The target was a four helix bundle protein from Bacteroidota: MSNNKKVYEYGFEKLEVWQISIQLVTEIYTVTGSFPDAEKFGLVSQLRRAAVSISSNIAEGNGREGKDKARFFQIAFSSLMEVLNQLIIASKLKYIEGERLYEIRTTIDEIANKLNALHRYAKSKS

The starting binder was: DDEEQKQELIAIRLAGLSTRISRVERKIAKGPVSKDDPLVKELKEIKKELKALKKKADAMLAALASEYIDKVQELIDEIEQ

All structures and binding effects described here were computed, and would need confirming by experiment.

Glutamate in place of Gln5, in the binder's first helix, was a predicted loss for binding. The glutamine had rested against the target's Gly11 and hydrogen-bonded to its backbone. Glutamate cannot donate such a bond and brings a charge, which may have been unwelcome there, but the variant could not be placed reliably on the target.

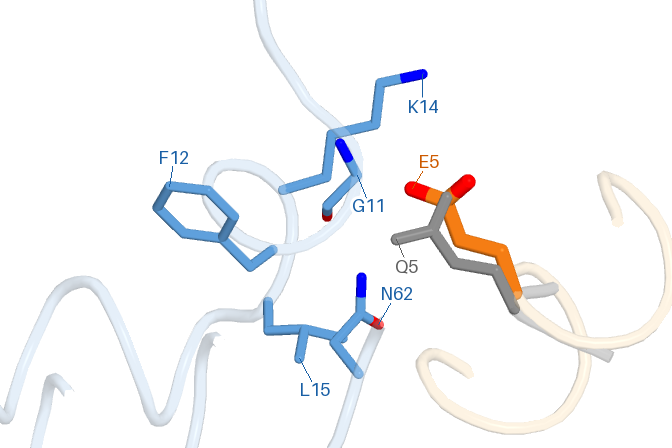
Glutamate (orange) in place of Gln5 (gray), overlaid on the earlier pose, with target residues including Gly11 and Leu15 in blue. Throughout, dashed lines are the polar contacts of just the one model drawn; only those that persist from model to model count as bonds in the text.

The starting binder was next altered by glutamate in place of Gln5, arginine in place of Lys47 and alanine in place of Leu61. Its predicted grip was loosened, again with no dependable pose. Lys47, in the second helix, had made no lasting contact, whereas Leu61, in the third, had leaned on the target's Tyr121. Since Glu5 had been unfavorable alone, the other swaps could not be judged.

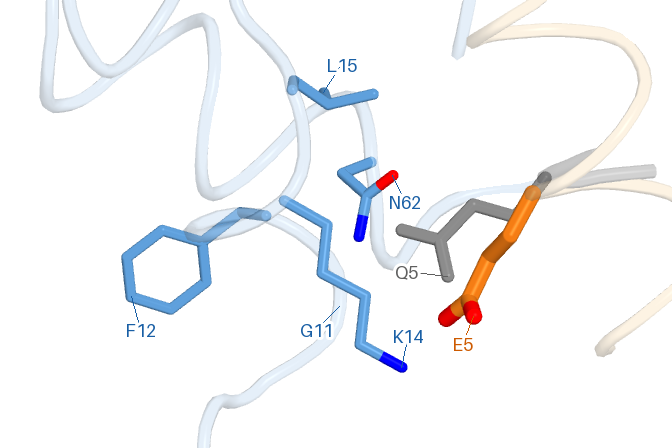
Glutamate in place of Gln5, with this variant overlaid on the earlier pose near target Gly11, Lys14 and Leu15.

Leucine in place of both Gln5 and Met60 greatly improved modelled binding, and this variant became the running best. Leu5 gave up the hydrogen bond but lay against the target's Gly11 and Leu15, suggesting that nonpolar contact suited this spot. Leu60, in the third helix, kept target Tyr121 and let go of Ser124. The binder's Glu8 also gained a hydrogen bond to target Asn62, and its Leu9 reached target Lys14. Neither swap could be credited separately.

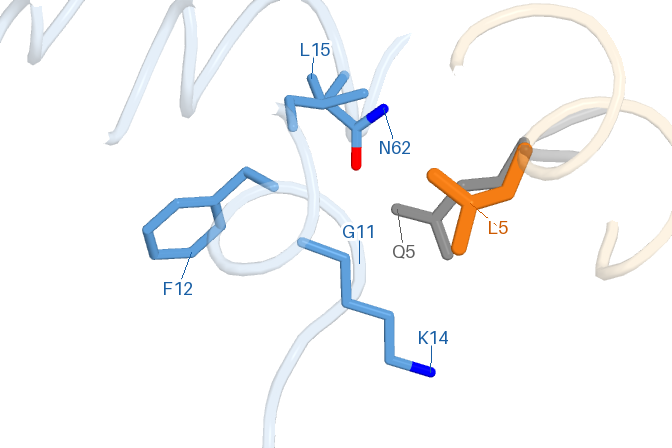
Leucine in place of Gln5, beside target Gly11, Phe12 and Leu15.

With valine in place of Ile12, predicted affinity improved over the running best, and the swap was kept. Shorter by one carbon, this first-helix side chain still met the target's Lys114 and Leu118 but traded Leu15 for Glu16. The binder's Arg13 gained a salt bridge to that same glutamate, which may have supplied part of the benefit.

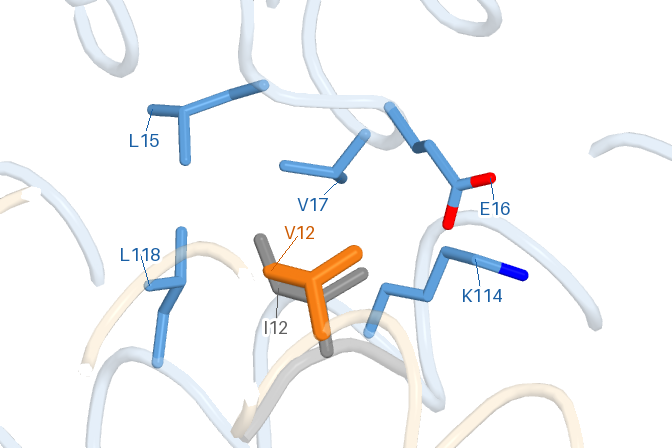
Valine in place of Ile12, among target Leu15, Glu16, Lys114 and Leu118.

The variant with proline in place of Arg13 showed sharply reduced binding in the prediction. The arginine had paired with the target's Glu16, and with proline no trustworthy pose emerged. Proline has neither a positive charge nor a backbone amide hydrogen, so it probably disturbed the first helix as well as removing the salt bridge.

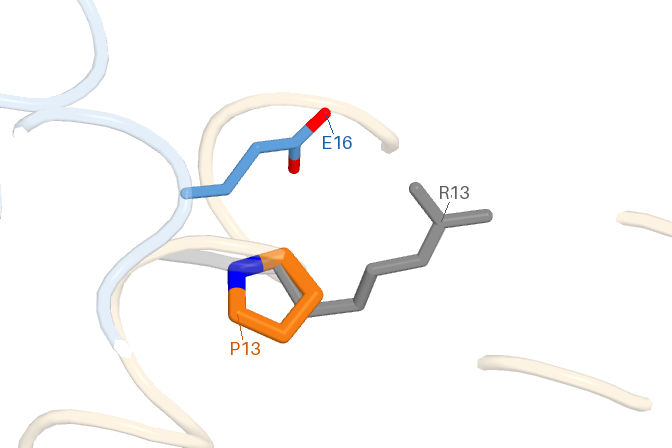
Proline in place of Arg13, with target Glu16.

The computed call for lysine in place of Leu61 was a large loss. Leucine had sat against the target's Tyr121, and the variant's position on the target was uncertain. A branched hydrocarbon presumably suited that aromatic ring better than a flexible chain whose charged tip needs water.

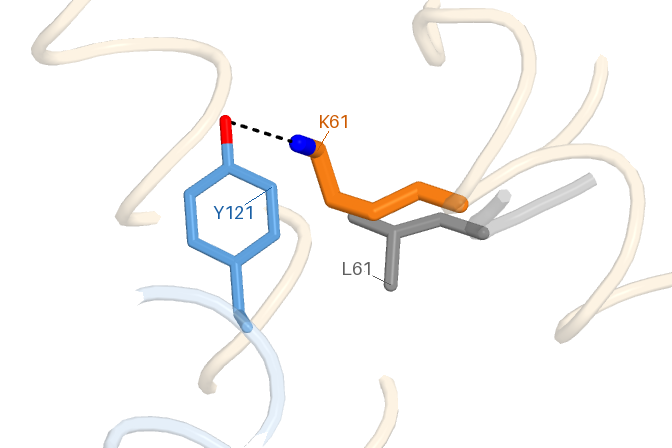
Lysine in place of Leu61, with target Tyr121.

Lysine in place of Leu5 was a large predicted loss for binding. In the running best, leucine had covered the target's Gly11; with lysine, the complex could not be modelled convincingly. Charges of both signs had now fared poorly here, perhaps because lying close against a glycine leaves little room for the water around a charged group.

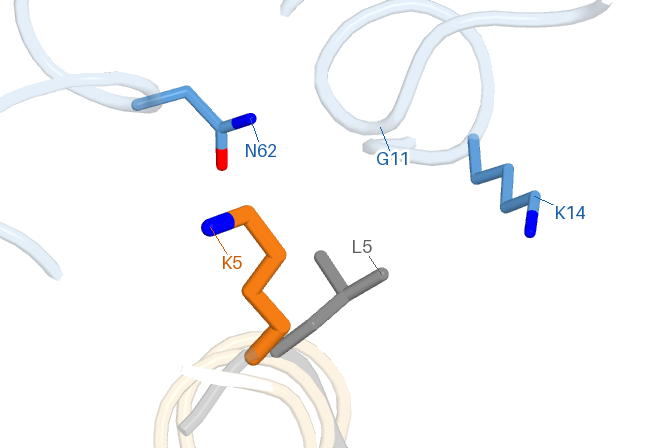
Lysine in place of Leu5, near target Gly11, Lys14 and Asn62.

The binder was then given glutamate in place of Val12. Its modelled grip tightened, making this the running best. Glu12 kept valine's partners, added the target's Leu15 and Val17, and hydrogen-bonded to the backbone of Glu16 and Val17, while its own backbone bonded to target Lys114. Backbone amides are good partners for a carboxylate, and these bonds apparently outweighed the nearby negative charge of target Glu16. Binder Leu5 also regained target Leu15, which had slipped away earlier, while binder Leu9 lost target Lys14.

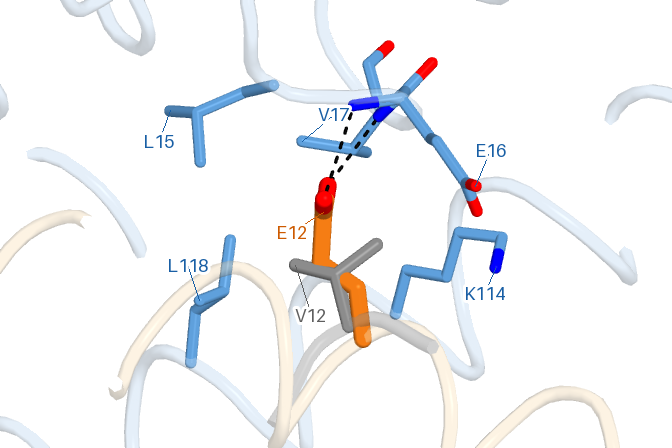
Glutamate in place of Val12, with target Leu15, Glu16, Val17 and Lys114.

Taken together, leucine in place of Glu8, phenylalanine in place of Leu9 and leucine in place of Glu12 greatly worsened predicted binding. All three still touched the target: Leu8 at Leu118 and Tyr121, Phe9 at Lys14 and Leu15, and Leu12 at most of glutamate's former partners. Gone were position 12's hydrogen bonds and Glu8's salt bridge to target Lys69. Greasy contact seemingly did not make up for them, though the cost could not be divided among the swaps.

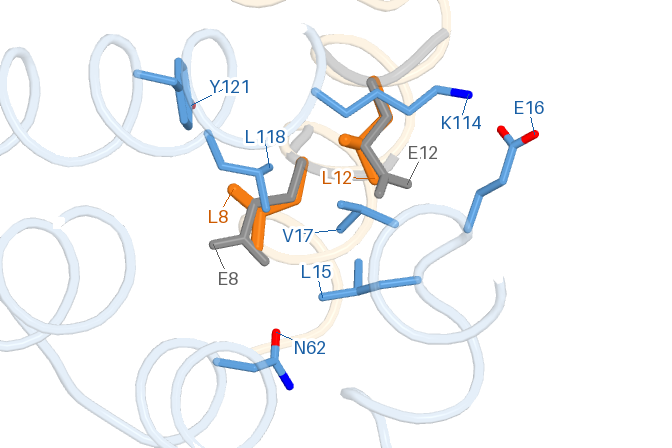
Leucines in place of Glu12 and Glu8, with target Leu15, Val17, Leu118 and Tyr121.

With aspartate in place of Glu12, lysine in place of Glu25 and aspartate in place of Ser66, expected affinity stayed about level with the running best, which was retained. Asp12 preserved the bonds to the backbone of target Glu16 and Val17; it no longer reached target Leu118 but formed a salt bridge with Lys114. Binder positions 25 and 66 had no stable contact before or after. The shorter carboxylate appeared to do much the same job.

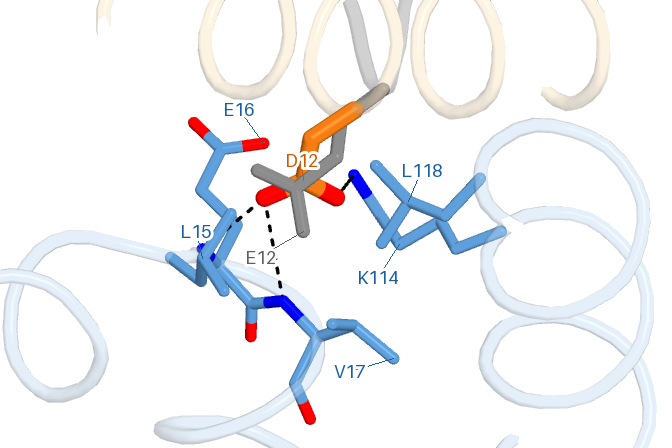
Aspartate in place of Glu12, with target Glu16, Val17 and Lys114.

The variant with aspartate in place of Glu12, arginine in place of Ile21 and aspartate in place of Ser66 showed essentially unchanged predicted binding and was not carried forward. Asp12 behaved as before, and the other two positions made no persistent contact. The binder's Ala15 lost both its contact and its backbone hydrogen bond with target Asn113, hinting that this link was dispensable.

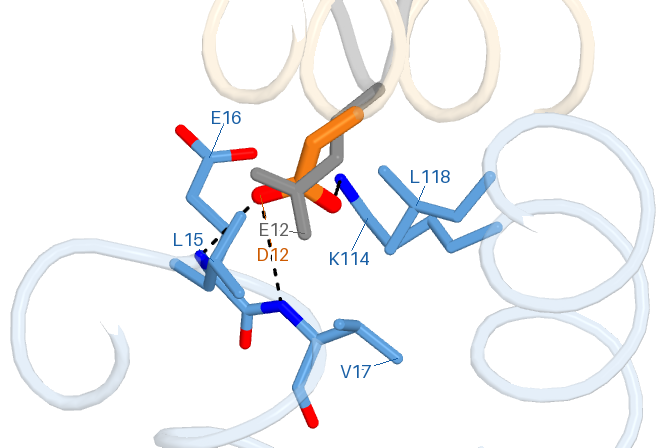
Aspartate in place of Glu12, among target Leu15, Glu16, Val17, Lys114 and Leu118.

For lysine in place of Glu12, histidine in place of Arg13 and aspartate in place of Leu61, the computed call was a large loss. No credible pose was found, so only the old contacts offered clues. Lysine could not accept hydrogen bonds from the target's backbone, mostly neutral histidine was a poor substitute opposite target Glu16, and aspartate put a charge where leucine had met target Tyr121. Any of these might have contributed.

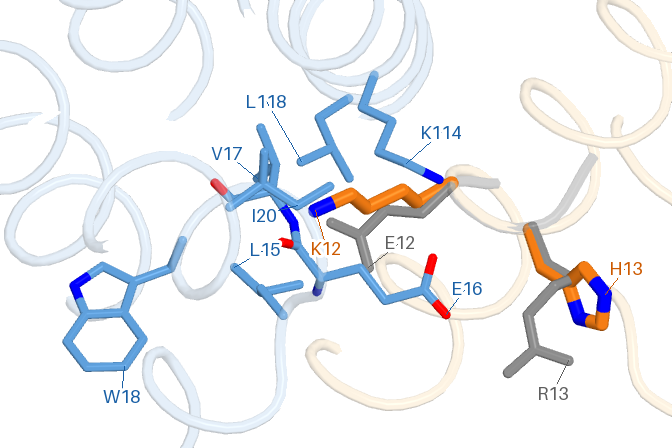
Lysine in place of Glu12 and histidine in place of Arg13, overlaid on the earlier pose near target Glu16, Val17 and Lys114.

Glycine in place of Arg13, with threonine in place of Asp58, was a large loss for modelled binding. Arg13 had bridged to the target's Glu16, while Asp58, in a binder loop, had touched and hydrogen-bonded to target Tyr121. Neither replacement held on to the target. Two separate attachments thus vanished together, and glycine may also have made the first helix less stable.

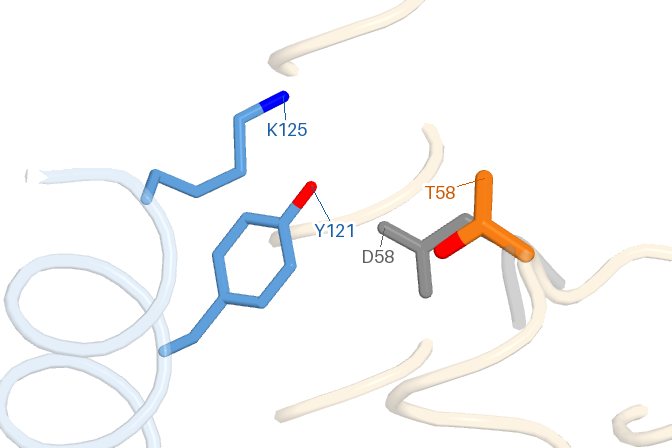
Threonine in place of Asp58, near target Tyr121 and Lys125.

The binder was altered by tyrosine in place of Glu8, leucine in place of Thr19 and glutamine in place of Leu60. Its predicted grip tightened, and all three swaps entered the running best. Tyr8 gave up the salt bridge but still touched the target's Lys69, Leu118 and Tyr121, and added Phe73 and Ala122. Where Leu60 had by then only grazed target Ser124, Gln60 hydrogen-bonded to it and lay against Tyr121. Leu19 lost threonine's hydrogen bond to target Asn113 and merely brushed the surface. Elsewhere, binder Leu9 and Ala11 picked up target Lys14 and Tyr121 respectively, and binder Glu12 eased away from target Val17 while keeping its hydrogen bonds. The broad aromatic ring and the new bond to serine were plausible contributors, but neither was tested alone.

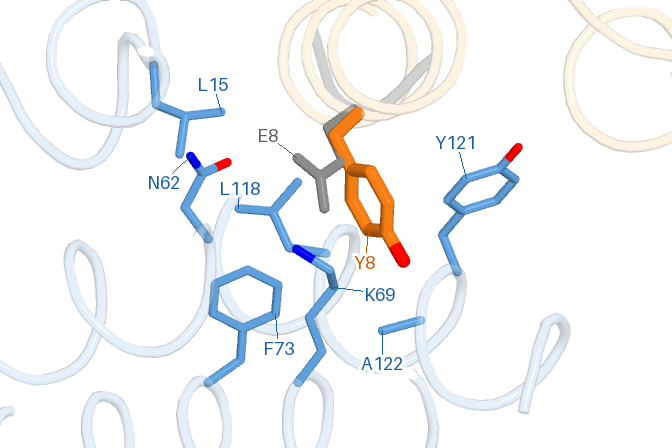
Tyrosine in place of Glu8, among target Lys69, Phe73, Leu118, Tyr121 and Ala122.

Proline in place of Glu12, together with glycine in place of Arg13, greatly worsened expected binding. The original pair had held the target's backbone at Glu16 and Val17 and the charge of Glu16, and the variant had no well-defined placement. Besides removing those side chains, two adjacent poor helix formers probably unsettled the binder's main contact helix.

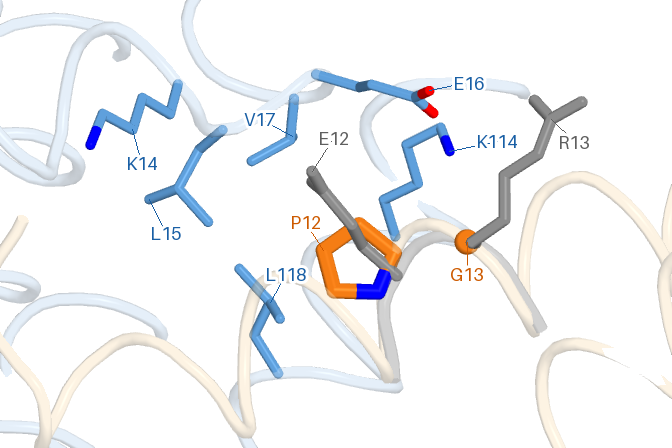
Proline in place of Glu12 and glycine in place of Arg13, overlaid on the earlier pose near target Glu16, Val17 and Lys114.

With methionine in place of Leu5, tyrosine in place of Glu12 and tryptophan in place of Gln60, predicted affinity fell far below that of the running best. Leu5 had met the target's Gly11 and Leu15, Glu12 its backbone, and Gln60 its Tyr121 and Ser124. The new pose was too uncertain to read, so crowding by the large rings and loss of the carboxylate remained only possible explanations.

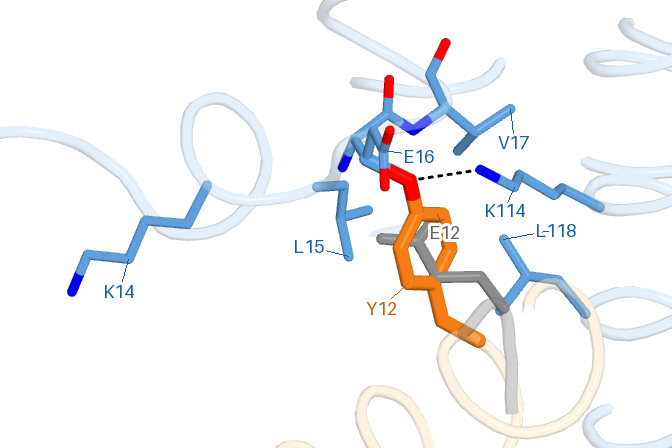
Tyrosine in place of Glu12, with target Leu15, Glu16, Val17 and Lys114.

The variant with methionine in place of Glu4 and valine in place of Ala15 showed much reduced binding in the model. Glu4 had only skimmed the target's Lys69, and Met4 found no regular partner. Val15 kept alanine's contacts with target Asn113 and Lys114 and added Ala117, but lost the backbone hydrogen bond to Asn113, against which binder Leu19 now settled. That bond had disappeared before without evident cost, so the contacts did not explain so large a drop.

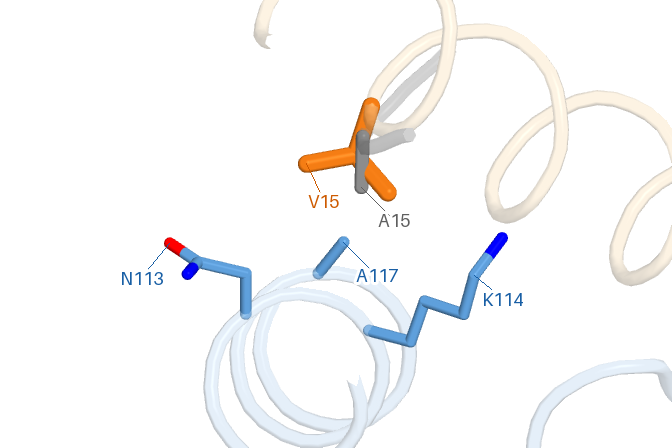
Valine in place of Ala15, with target Asn113, Lys114 and Ala117.

The best design overall carried Leu5, Tyr8, Glu12, Leu19 and Gln60. It had a confidently modelled interface and was predicted to bind far better than the start.

Its sequence was: DDEELKQYLIAERLAGLSLRISRVERKIAKGPVSKDDPLVKELKEIKKELKALKKKADAQLAALASEYIDKVQELIDEIEQ

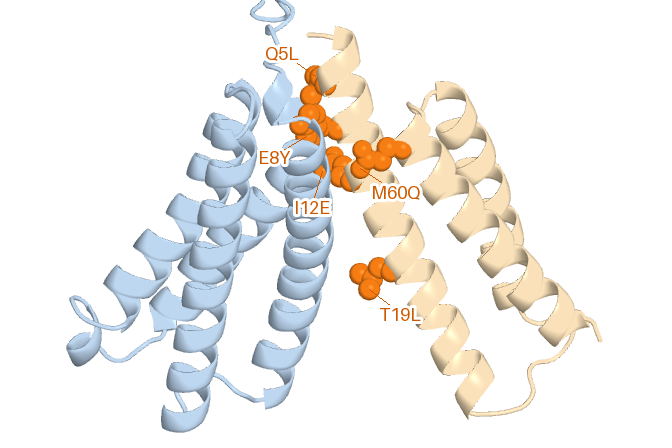
The final complex, with the target pale blue, the binder pale orange and the side chains that differ from the start as orange spheres.

The predictions favored a binder whose first helix carried most of the interface. Position 5 did best as leucine, against the target's Gly11 and Leu15, and poorly with either charge. Tyrosine at position 8 spread across the target's patch around Phe73, Leu118 and Tyr121, although its benefit was seen only alongside other swaps. Position 12 favored a carboxylate that could bond to the target's backbone at Glu16 and Val17, with aspartate apparently serving about as well as glutamate. Next to it, arginine at position 13 paired with the side chain of target Glu16.

The other focus was the target's Tyr121, surrounded by the binder's Gln7, Tyr8, Ala11, Asp58, Gln60 and Leu61. Here the favored design combined hydrogen-bonding side chains at 58 and 60 with a nonpolar one at 61. The predictions argued against charge at binder positions 5 and 61 and against proline in the contact helix. Less directly, because the swaps came in groups, they also discouraged glycine at 13, threonine at 58, a positive or bulky uncharged residue at 12, and the pairing of methionine at 4 with valine at 15.